# A minibinder against a GCN5-related N-acetyltransferase

The target, a GCN5-related N-acetyltransferase from Sulfobacillus acidophilus: MVIREALASDRNALQSLYEELVSRNVLVTSTQIERFLKDDDNFLFVCDDSGLVLGTAQLGICMDAMFNNQPFAVVENVIVDSRHRRKGVGMRLLHHIETVCRARHCTKIMLVSGAERHGGHALFKRAGYVSDAMVGFKKYLGQSKGKGK

The starting design, an 88-residue minibinder: MSEVKKLKAPLTVETEKGTYTLKEAYELENDKGERVYVLFFKLRPKGASDEDARKVVFLITSDDGIAEVLKMVAEELKAGKLIELLSQ

In silico complex, binder last:
């Protein structure tokens, strides 16, 4: 069981995992996966067990104007295949991310999890994330209407 | 003979997948007190241009089958404690 960056060949596995995470409108493309691979500050990690992708997590490293050469990090889109839970996949992903962030001199890692995702909350707490130190705000940006034909 | 290509800096390795170039290497200690080596490579696939190069990050927490590569990385980057780990 290894953590590595996603490759274009992981498209189908990532599509399936993200469809478990959100109910609709998932479209994973090989082009977008390649963009992650070419970007120095955005990582798409997978947990690979003998060719089977068991989970994924996304890491973004952001410049911080307040702390010279010390960025902050955001974690998004953490999902473990429901058929392979309780095998340490989530913790492996989070430990890998934390180690990369420490190497990049990040001062903190931030994430937001839906209030109803109790399994994810337990994972993040075990990994040392605190849930009562701040309030998270999220705004979904609007839709545009299509033109009628 | 080793397939690893030694350069003063940067370290470059030619493989069947393409050309790996080591950009940065770090030695850290994780929460369990274990040494972790974090290696940031660029991989240029065979036949590809530099614009197609992509990042690859490796985390190494033990003395496994890559100890020889770690030793070369430490010498090229003067990465401190890497040689001590490889000598166990």

All structures and binding outcomes described here were computed predictions, with nothing measured in the laboratory.

In the starting model, the binder laid a β-sheet across two neighbouring parts of the target. One was a helix bearing H96, T99, V100, R102, A103 and R104, which met mostly nonpolar binder residues from strands 2, 3 and 4. The other was a charged stretch from E34 to D40, beside the target's strand residues E5, N42, F43 and F45. Each candidate was made from the best design so far, called the parent, and compared with it.

## The charged patch and the face of the sheet

The first candidate carried K42Q and K55R, and its predicted binding showed a large loss relative to the parent. Binder K42, on strand 3, had formed a salt bridge with target D40. Binder K55, on strand 4, had lain against the target's E5, D39, D40 and F43, pairing with the charge of E5 and hydrogen bonding to the backbone of F36, D39 and N42. Its own backbone had bonded to that of target L37. The candidate could not be placed reliably. Glutamine gives up a charge, and arginine's broad tip may not fit a site that suits lysine, so either could have been responsible.

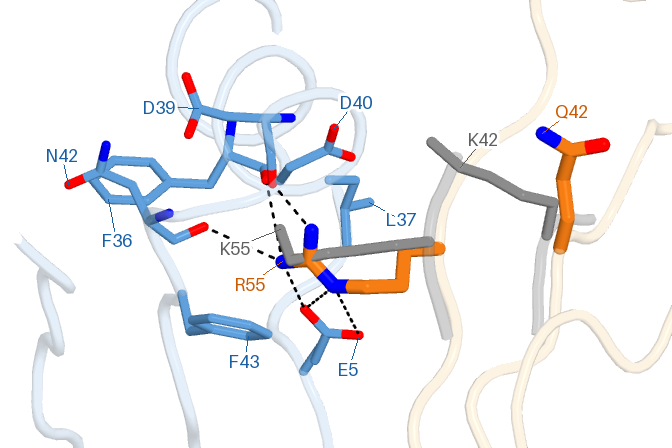
K55R and K42Q near target E5, D39, D40 and F43, with old side chains in gray, new ones in orange and target residues in blue. These views use one predicted model apiece and draw its polar contacts as dashes; a bond that most other predictions lack is treated as absent in the text.

Following V36S and V38E, the modelled complex showed severely impaired binding. These strand 3 valines had rested on target T99 and A103, respectively, and without them no dependable arrangement emerged. Polar groups pay a price for leaving water, and a glutamate facing an alanine methyl group would get little back. That was a plausible cause, although the two mutations were not separated.

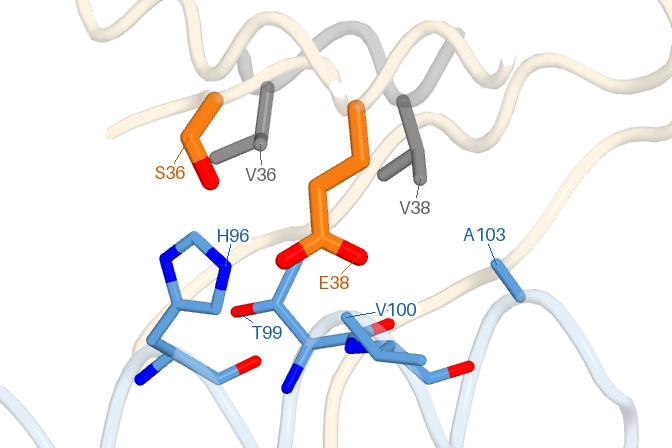
V38E and V36S, laid onto the earlier design's pose, near target H96, T99, V100 and A103.

With K55R and L59W, predicted binding was sharply reduced. Binder L59, on strand 4, had leaned against target H96 and T99, where tryptophan might have been too bulky. The binder's position again became uncertain. K55R was common to this candidate and the first, which cast suspicion on arginine without isolating it.

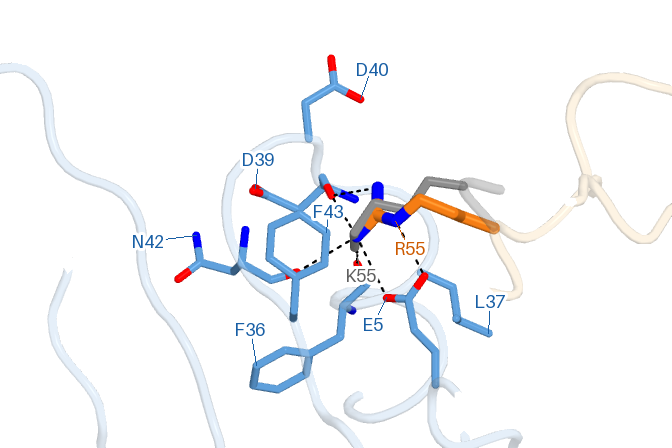
K55R beside target E5, F36, L37, D39, D40, N42 and F43.

## Strand 4 and its neighbours

With L59S included, the binder was expected to track the parent closely. Serine traded the leucine's nonpolar contacts for a hydrogen bond to target H96, while binder V38 gained a contact with target T99. These additions may have offset the lost packing, suggesting that position 59 could accept a small polar residue with a partner nearby. The parent was kept.

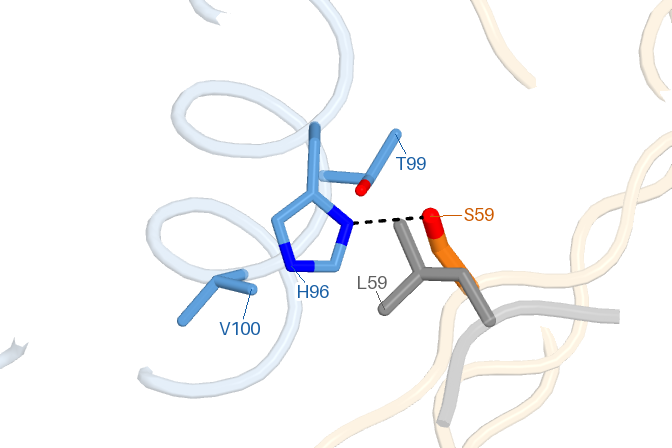
L59S beside target H96, T99 and V100.

As for L28Y with V57F, the binder ended up binding worse in the prediction. Binder L28, on strand 2, had covered target T99, R102 and A103. Binder V57, on strand 4, had touched target E5, F43 and F45 and made a backbone hydrogen bond to E5. Both replacements added aromatic bulk, but the model gave no trustworthy placement from which to judge whether either ring was in the way.

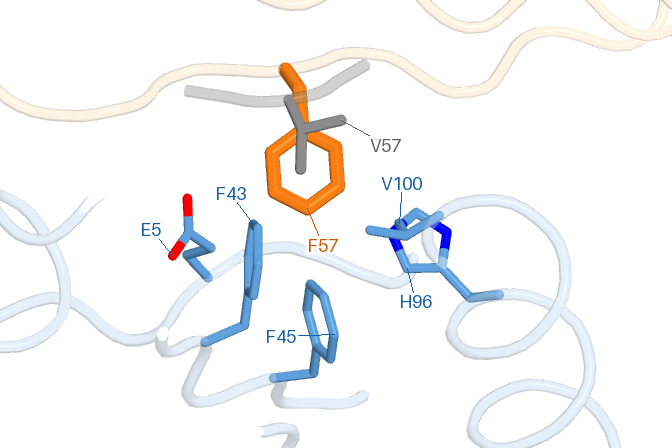
V57F near target E5, F43, F45, H96 and V100.

The candidate combining T15I and L59I showed a predicted gain over the parent. Position 15, on strand 1, had no lasting contact with the target before or after, and I59 met target H96 and T99 just as leucine had. The contacts therefore did not explain the gain. Isoleucine favors β-strands and might have steadied the sheet, but neither mutation could be credited alone. Both were carried forward in the new parent.

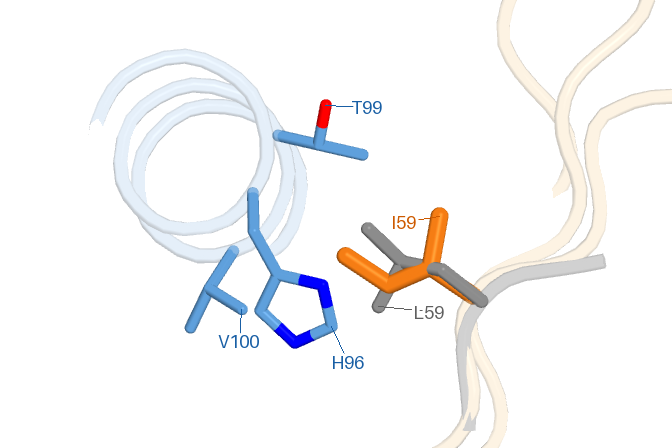
L59I beside target H96, T99 and V100.

Following L43Y and V57F, the complex showed essentially unchanged computed binding. Binder position 43, on strand 3, stayed clear of the target. F57 kept the packing against target E5, F43 and F45 and reached H96, but lacked the backbone hydrogen bond to E5. Binder V4 also came against target R102. Since phenylalanine could fit at 57, L28Y became the likelier cause of the earlier loss, although the parents differed. Neither mutation was retained.

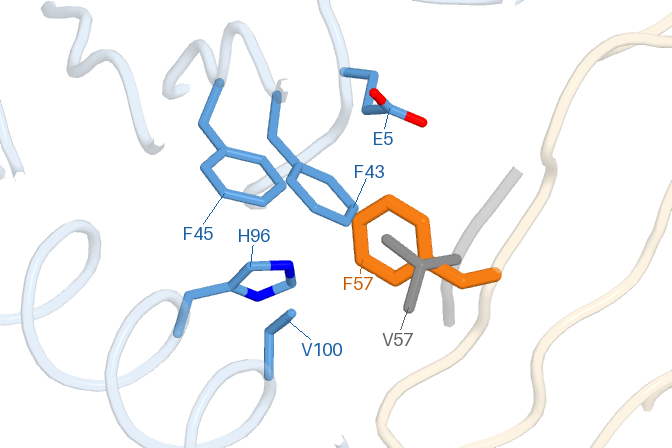
V57F among target E5, F43, F45, H96 and V100.

## Strand 3 and the loops

After F40L and A53V, modelled binding was reduced. Binder F40, on strand 3, had spread its ring across target V100, A103 and R104, whereas leucine only grazed R104. Binder V57 also lost touch with target F45. Loop position 53 merely brushed target K38 as either alanine or valine, so the missing ring seemed the more probable cause.

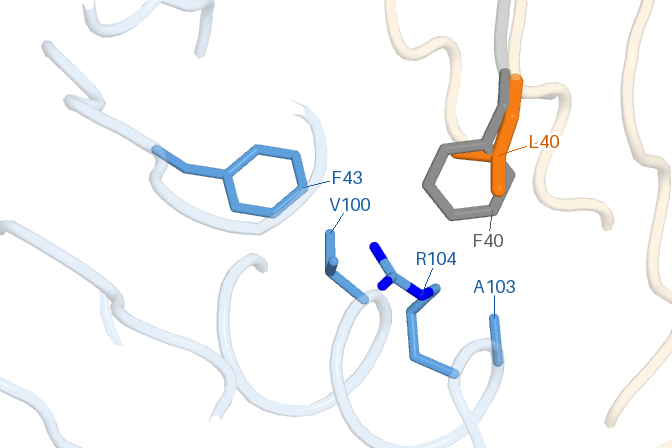
F40L near target F43, V100, A103 and R104.

With P10S and R44K, the binder was predicted to outbind the parent. Neither position 10, in a loop, nor position 44, on strand 3, made a sustained contact with the target in either design. An effect on the binder's own shape was possible, but the interface offered no explanation. The pair was carried forward.

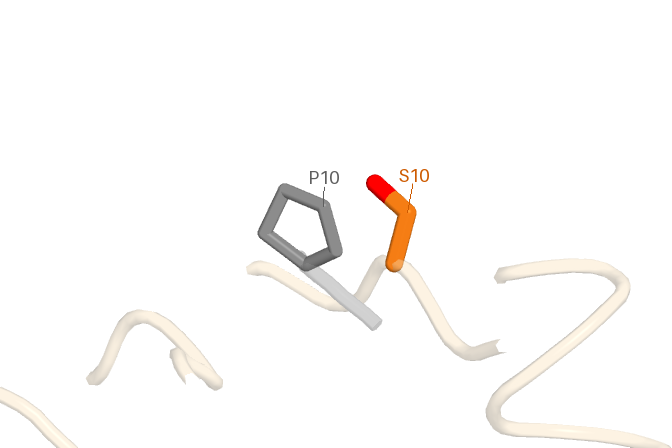
P10S, with no target residue close enough to be drawn.

As for K55A, the binder ended up with far weaker predicted binding. This single mutation removed the salt bridge to target E5 and the long side chain that had reached the backbone of target F36, D39 and N42. No convincing binding arrangement remained. Lysine's ammonium group can donate hydrogen bonds in several directions while balancing nearby acids, and alanine can do neither. K55 thus appeared to be an anchor.

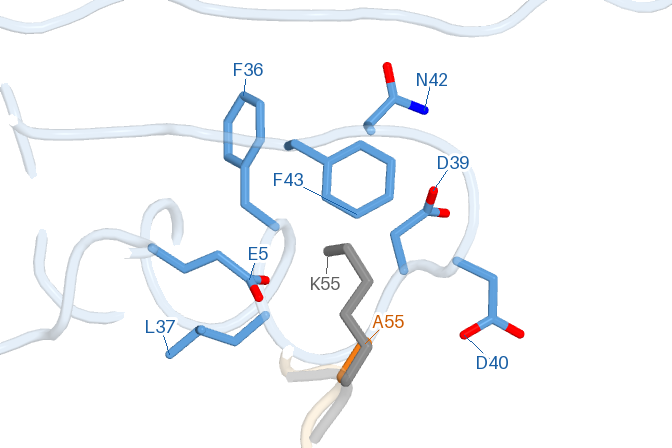
K55A beside target E5, F36, L37, D39, D40, N42 and F43.

For E29I with K42P, the computed result was a loss relative to the parent. Binder E29, on strand 2, had only skimmed target R102, and isoleucine made no steady contact. P42 gave up the salt bridge with target D40, which binder K23 took over, and binder V57 slipped away from target F45. Proline lacks a backbone NH and tends to distort strands, so a disturbed sheet might explain why the substitute salt bridge was not enough. E29I could also have contributed.

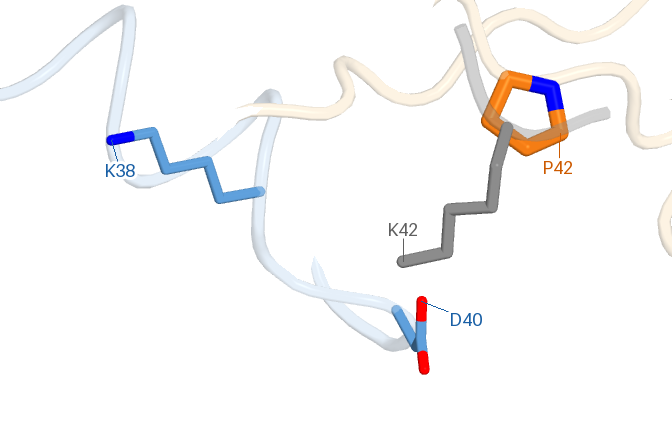
K42P near target K38 and D40.

Following F40L alone, the complex showed greatly impaired predicted binding. Once more, broad contact with target V100, A103 and R104 shrank to a glancing touch on R104, and binder V57 lost target F45. This time the effect belonged to a single mutation. Leucine is hydrophobic too, so the phenyl ring's reach and flat shape were probably what mattered.

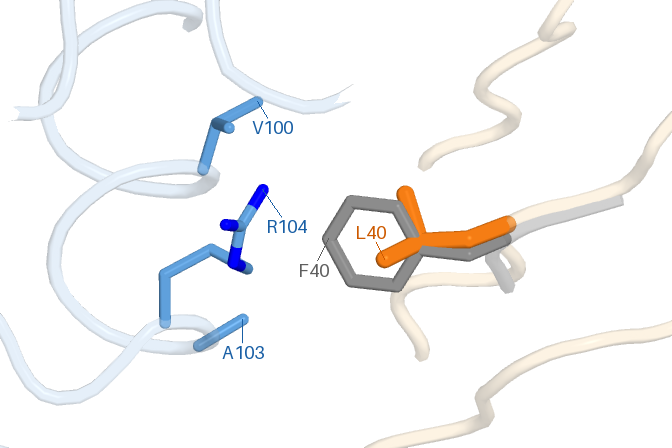
F40L beside target V100, A103 and R104.

## The middle of the sheet and its flanking loop

With K55Y and V57W, expected binding fell steeply. Tyrosine could not supply the lysine's positive charge beside target E5. Tryptophan put a much larger side chain where binder V57, in this parent, had met target F43, F45 and V100. The model did not settle on a position for the binder. Given the alanine result, losing K55 may have been sufficient, leaving the effect of tryptophan unknown.

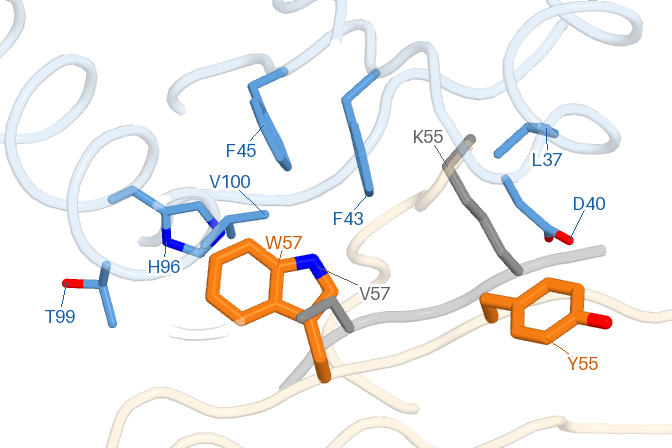
K55Y and V57W, laid onto the earlier design's pose, near target L37, D40, F43, F45, H96 and V100.

Carrying V38S and I59L, the binder was predicted to underperform the parent by a wide margin. Binder V38 had contacted target A103, and I59 had contacted target H96 and T99; the candidate's own placement was unreliable. Leucine at 59 had been tolerated in the starting design, which made V38S the stronger suspect. Both polar replacements tried at 38 had accompanied large losses, consistent with a need for nonpolar cover over target A103.

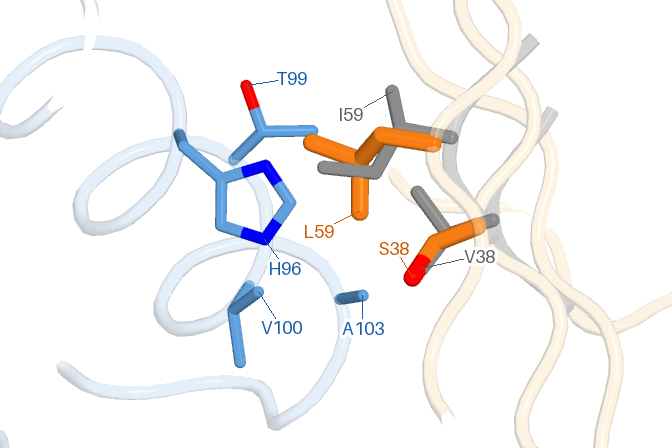
I59L and V38S near target H96, T99, V100 and A103.

As for E51K, the modelled binder ended up binding about as well as before. The loop glutamate had made only marginal contact with target K38, and lysine made none that persisted. The side chain was probably free enough in water for the charge reversal to matter little. The parent stayed in place.

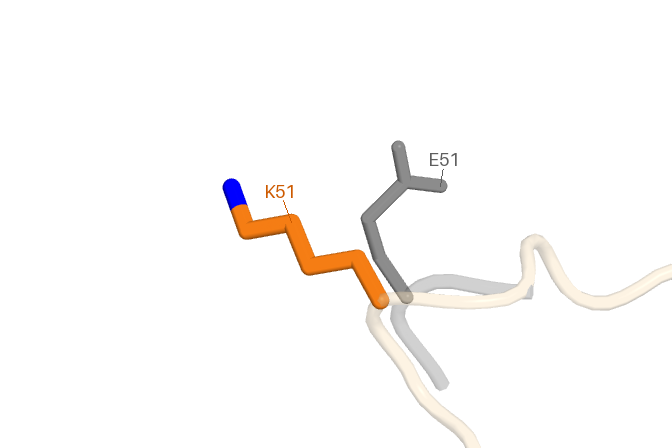
E51K, with no target residue close enough to be drawn.

## The binder's helices

For E76K, the prediction was a large gain over the parent. Position 76, in helix 1, had no steady contact with the target as either residue, but binder L86, in helix 2, now lay against target R4. The charge reversal might have shifted the helices or altered longer-range electrostatics, though the contacts did not reveal how. This candidate became the parent.

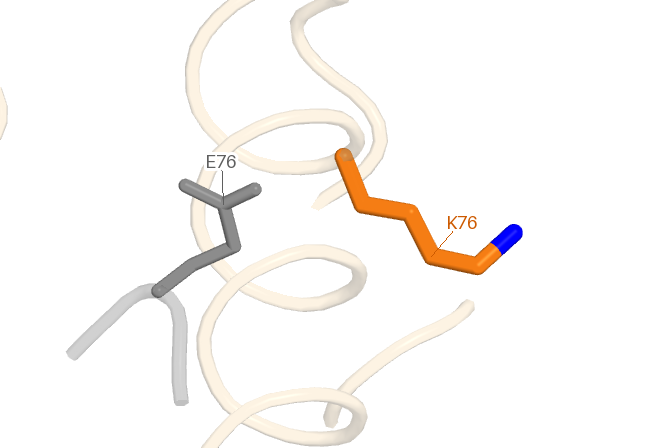
E76K, with the old binder laid onto the new pose and no target residue close enough to be drawn.

Following L86F, the complex showed improved computed binding. Binder L86 had rested against V2 and R4 on the target's first strand, and phenylalanine kept the same partners. Its broader face may have covered the valine better or lain more favorably along the arginine, whose positive charge can attract an aromatic ring. L86F was carried forward.

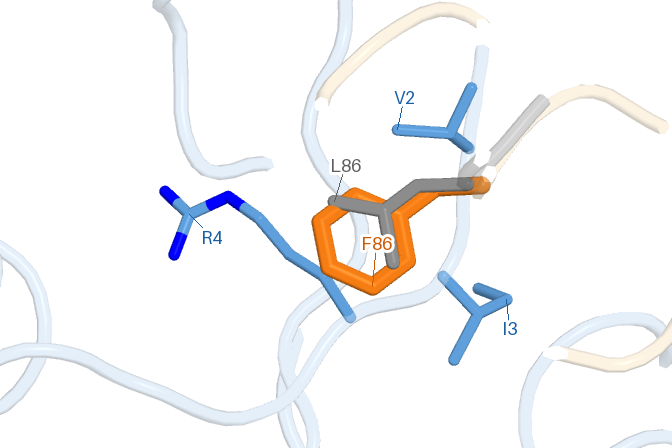
L86F beside target V2, I3 and R4.

After L28K and F86Y, predicted binding was greatly reduced. Binder L28 had been seated on target T99, whereas lysine only brushed T99 and R102 and brought a positive charge near that arginine. Y86 still met target V2 and R4. The weakened contact pointed toward L28K, although a cost from tyrosine's hydroxyl could not be excluded. Neither was kept.

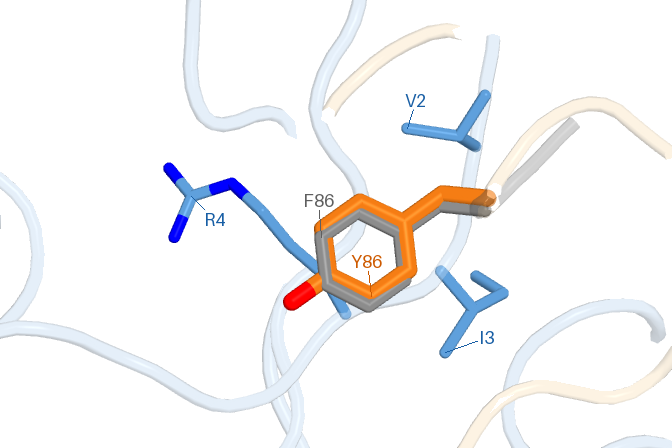
F86Y beside target V2, I3 and R4.

## The whole interface

The best design was the candidate that introduced L86F: MSEVKKLKASLTVEIEKGTYTLKEAYELENDKGERVYVLFFKLKPKGASDEDARKVVFIITSDDGIAEVLKMVAEKLKAGKLIELFSQ

It carried P10S, T15I, R44K, L59I, E76K and L86F, and was predicted to bind far better than the start, with a confidently modelled interface. Of these mutated residues, only I59 and F86 contacted the target directly. The binder's M1 and V4 also rested against target R102, and its V4 and Y26 against target H105.

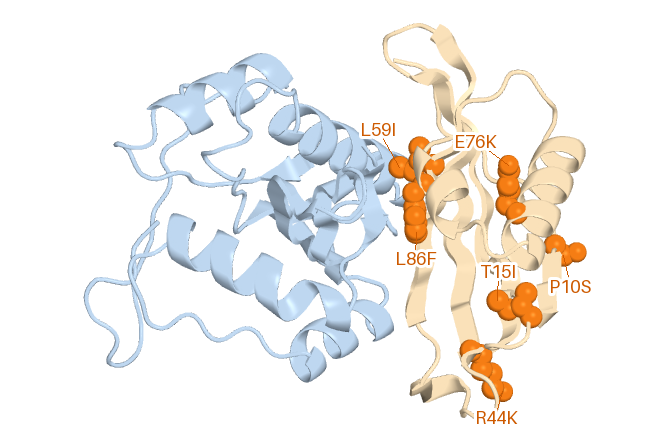
The final complex, with the target in pale blue, the binder in pale orange and side chains that differ from the start as orange spheres.

The predictions favored two anchors on the binder: lysine at 55, addressing target E5 and the backbone around F36 to N42, and phenylalanine at 40, spanning target V100, A103 and R104. They also favored nonpolar L28 and V38 over target T99 and A103, and F86 against target V2 and R4. Positions 57 and 59 appeared more accommodating, with valine and isoleucine retained. Salt bridges from binder K42, D52 and R54 to target D40, K38 and E34 completed the site, though none was tested alone. Away from the interface, lysine was preferred to glutamate at binder position 76.

The clearest changes to avoid were removing the binder's K55 side chain and shrinking its F40 to leucine. On the weaker evidence of paired mutations, the predictions also disfavored arginine at 55, polar residues at 38, lysine or tyrosine at 28, and proline at 42.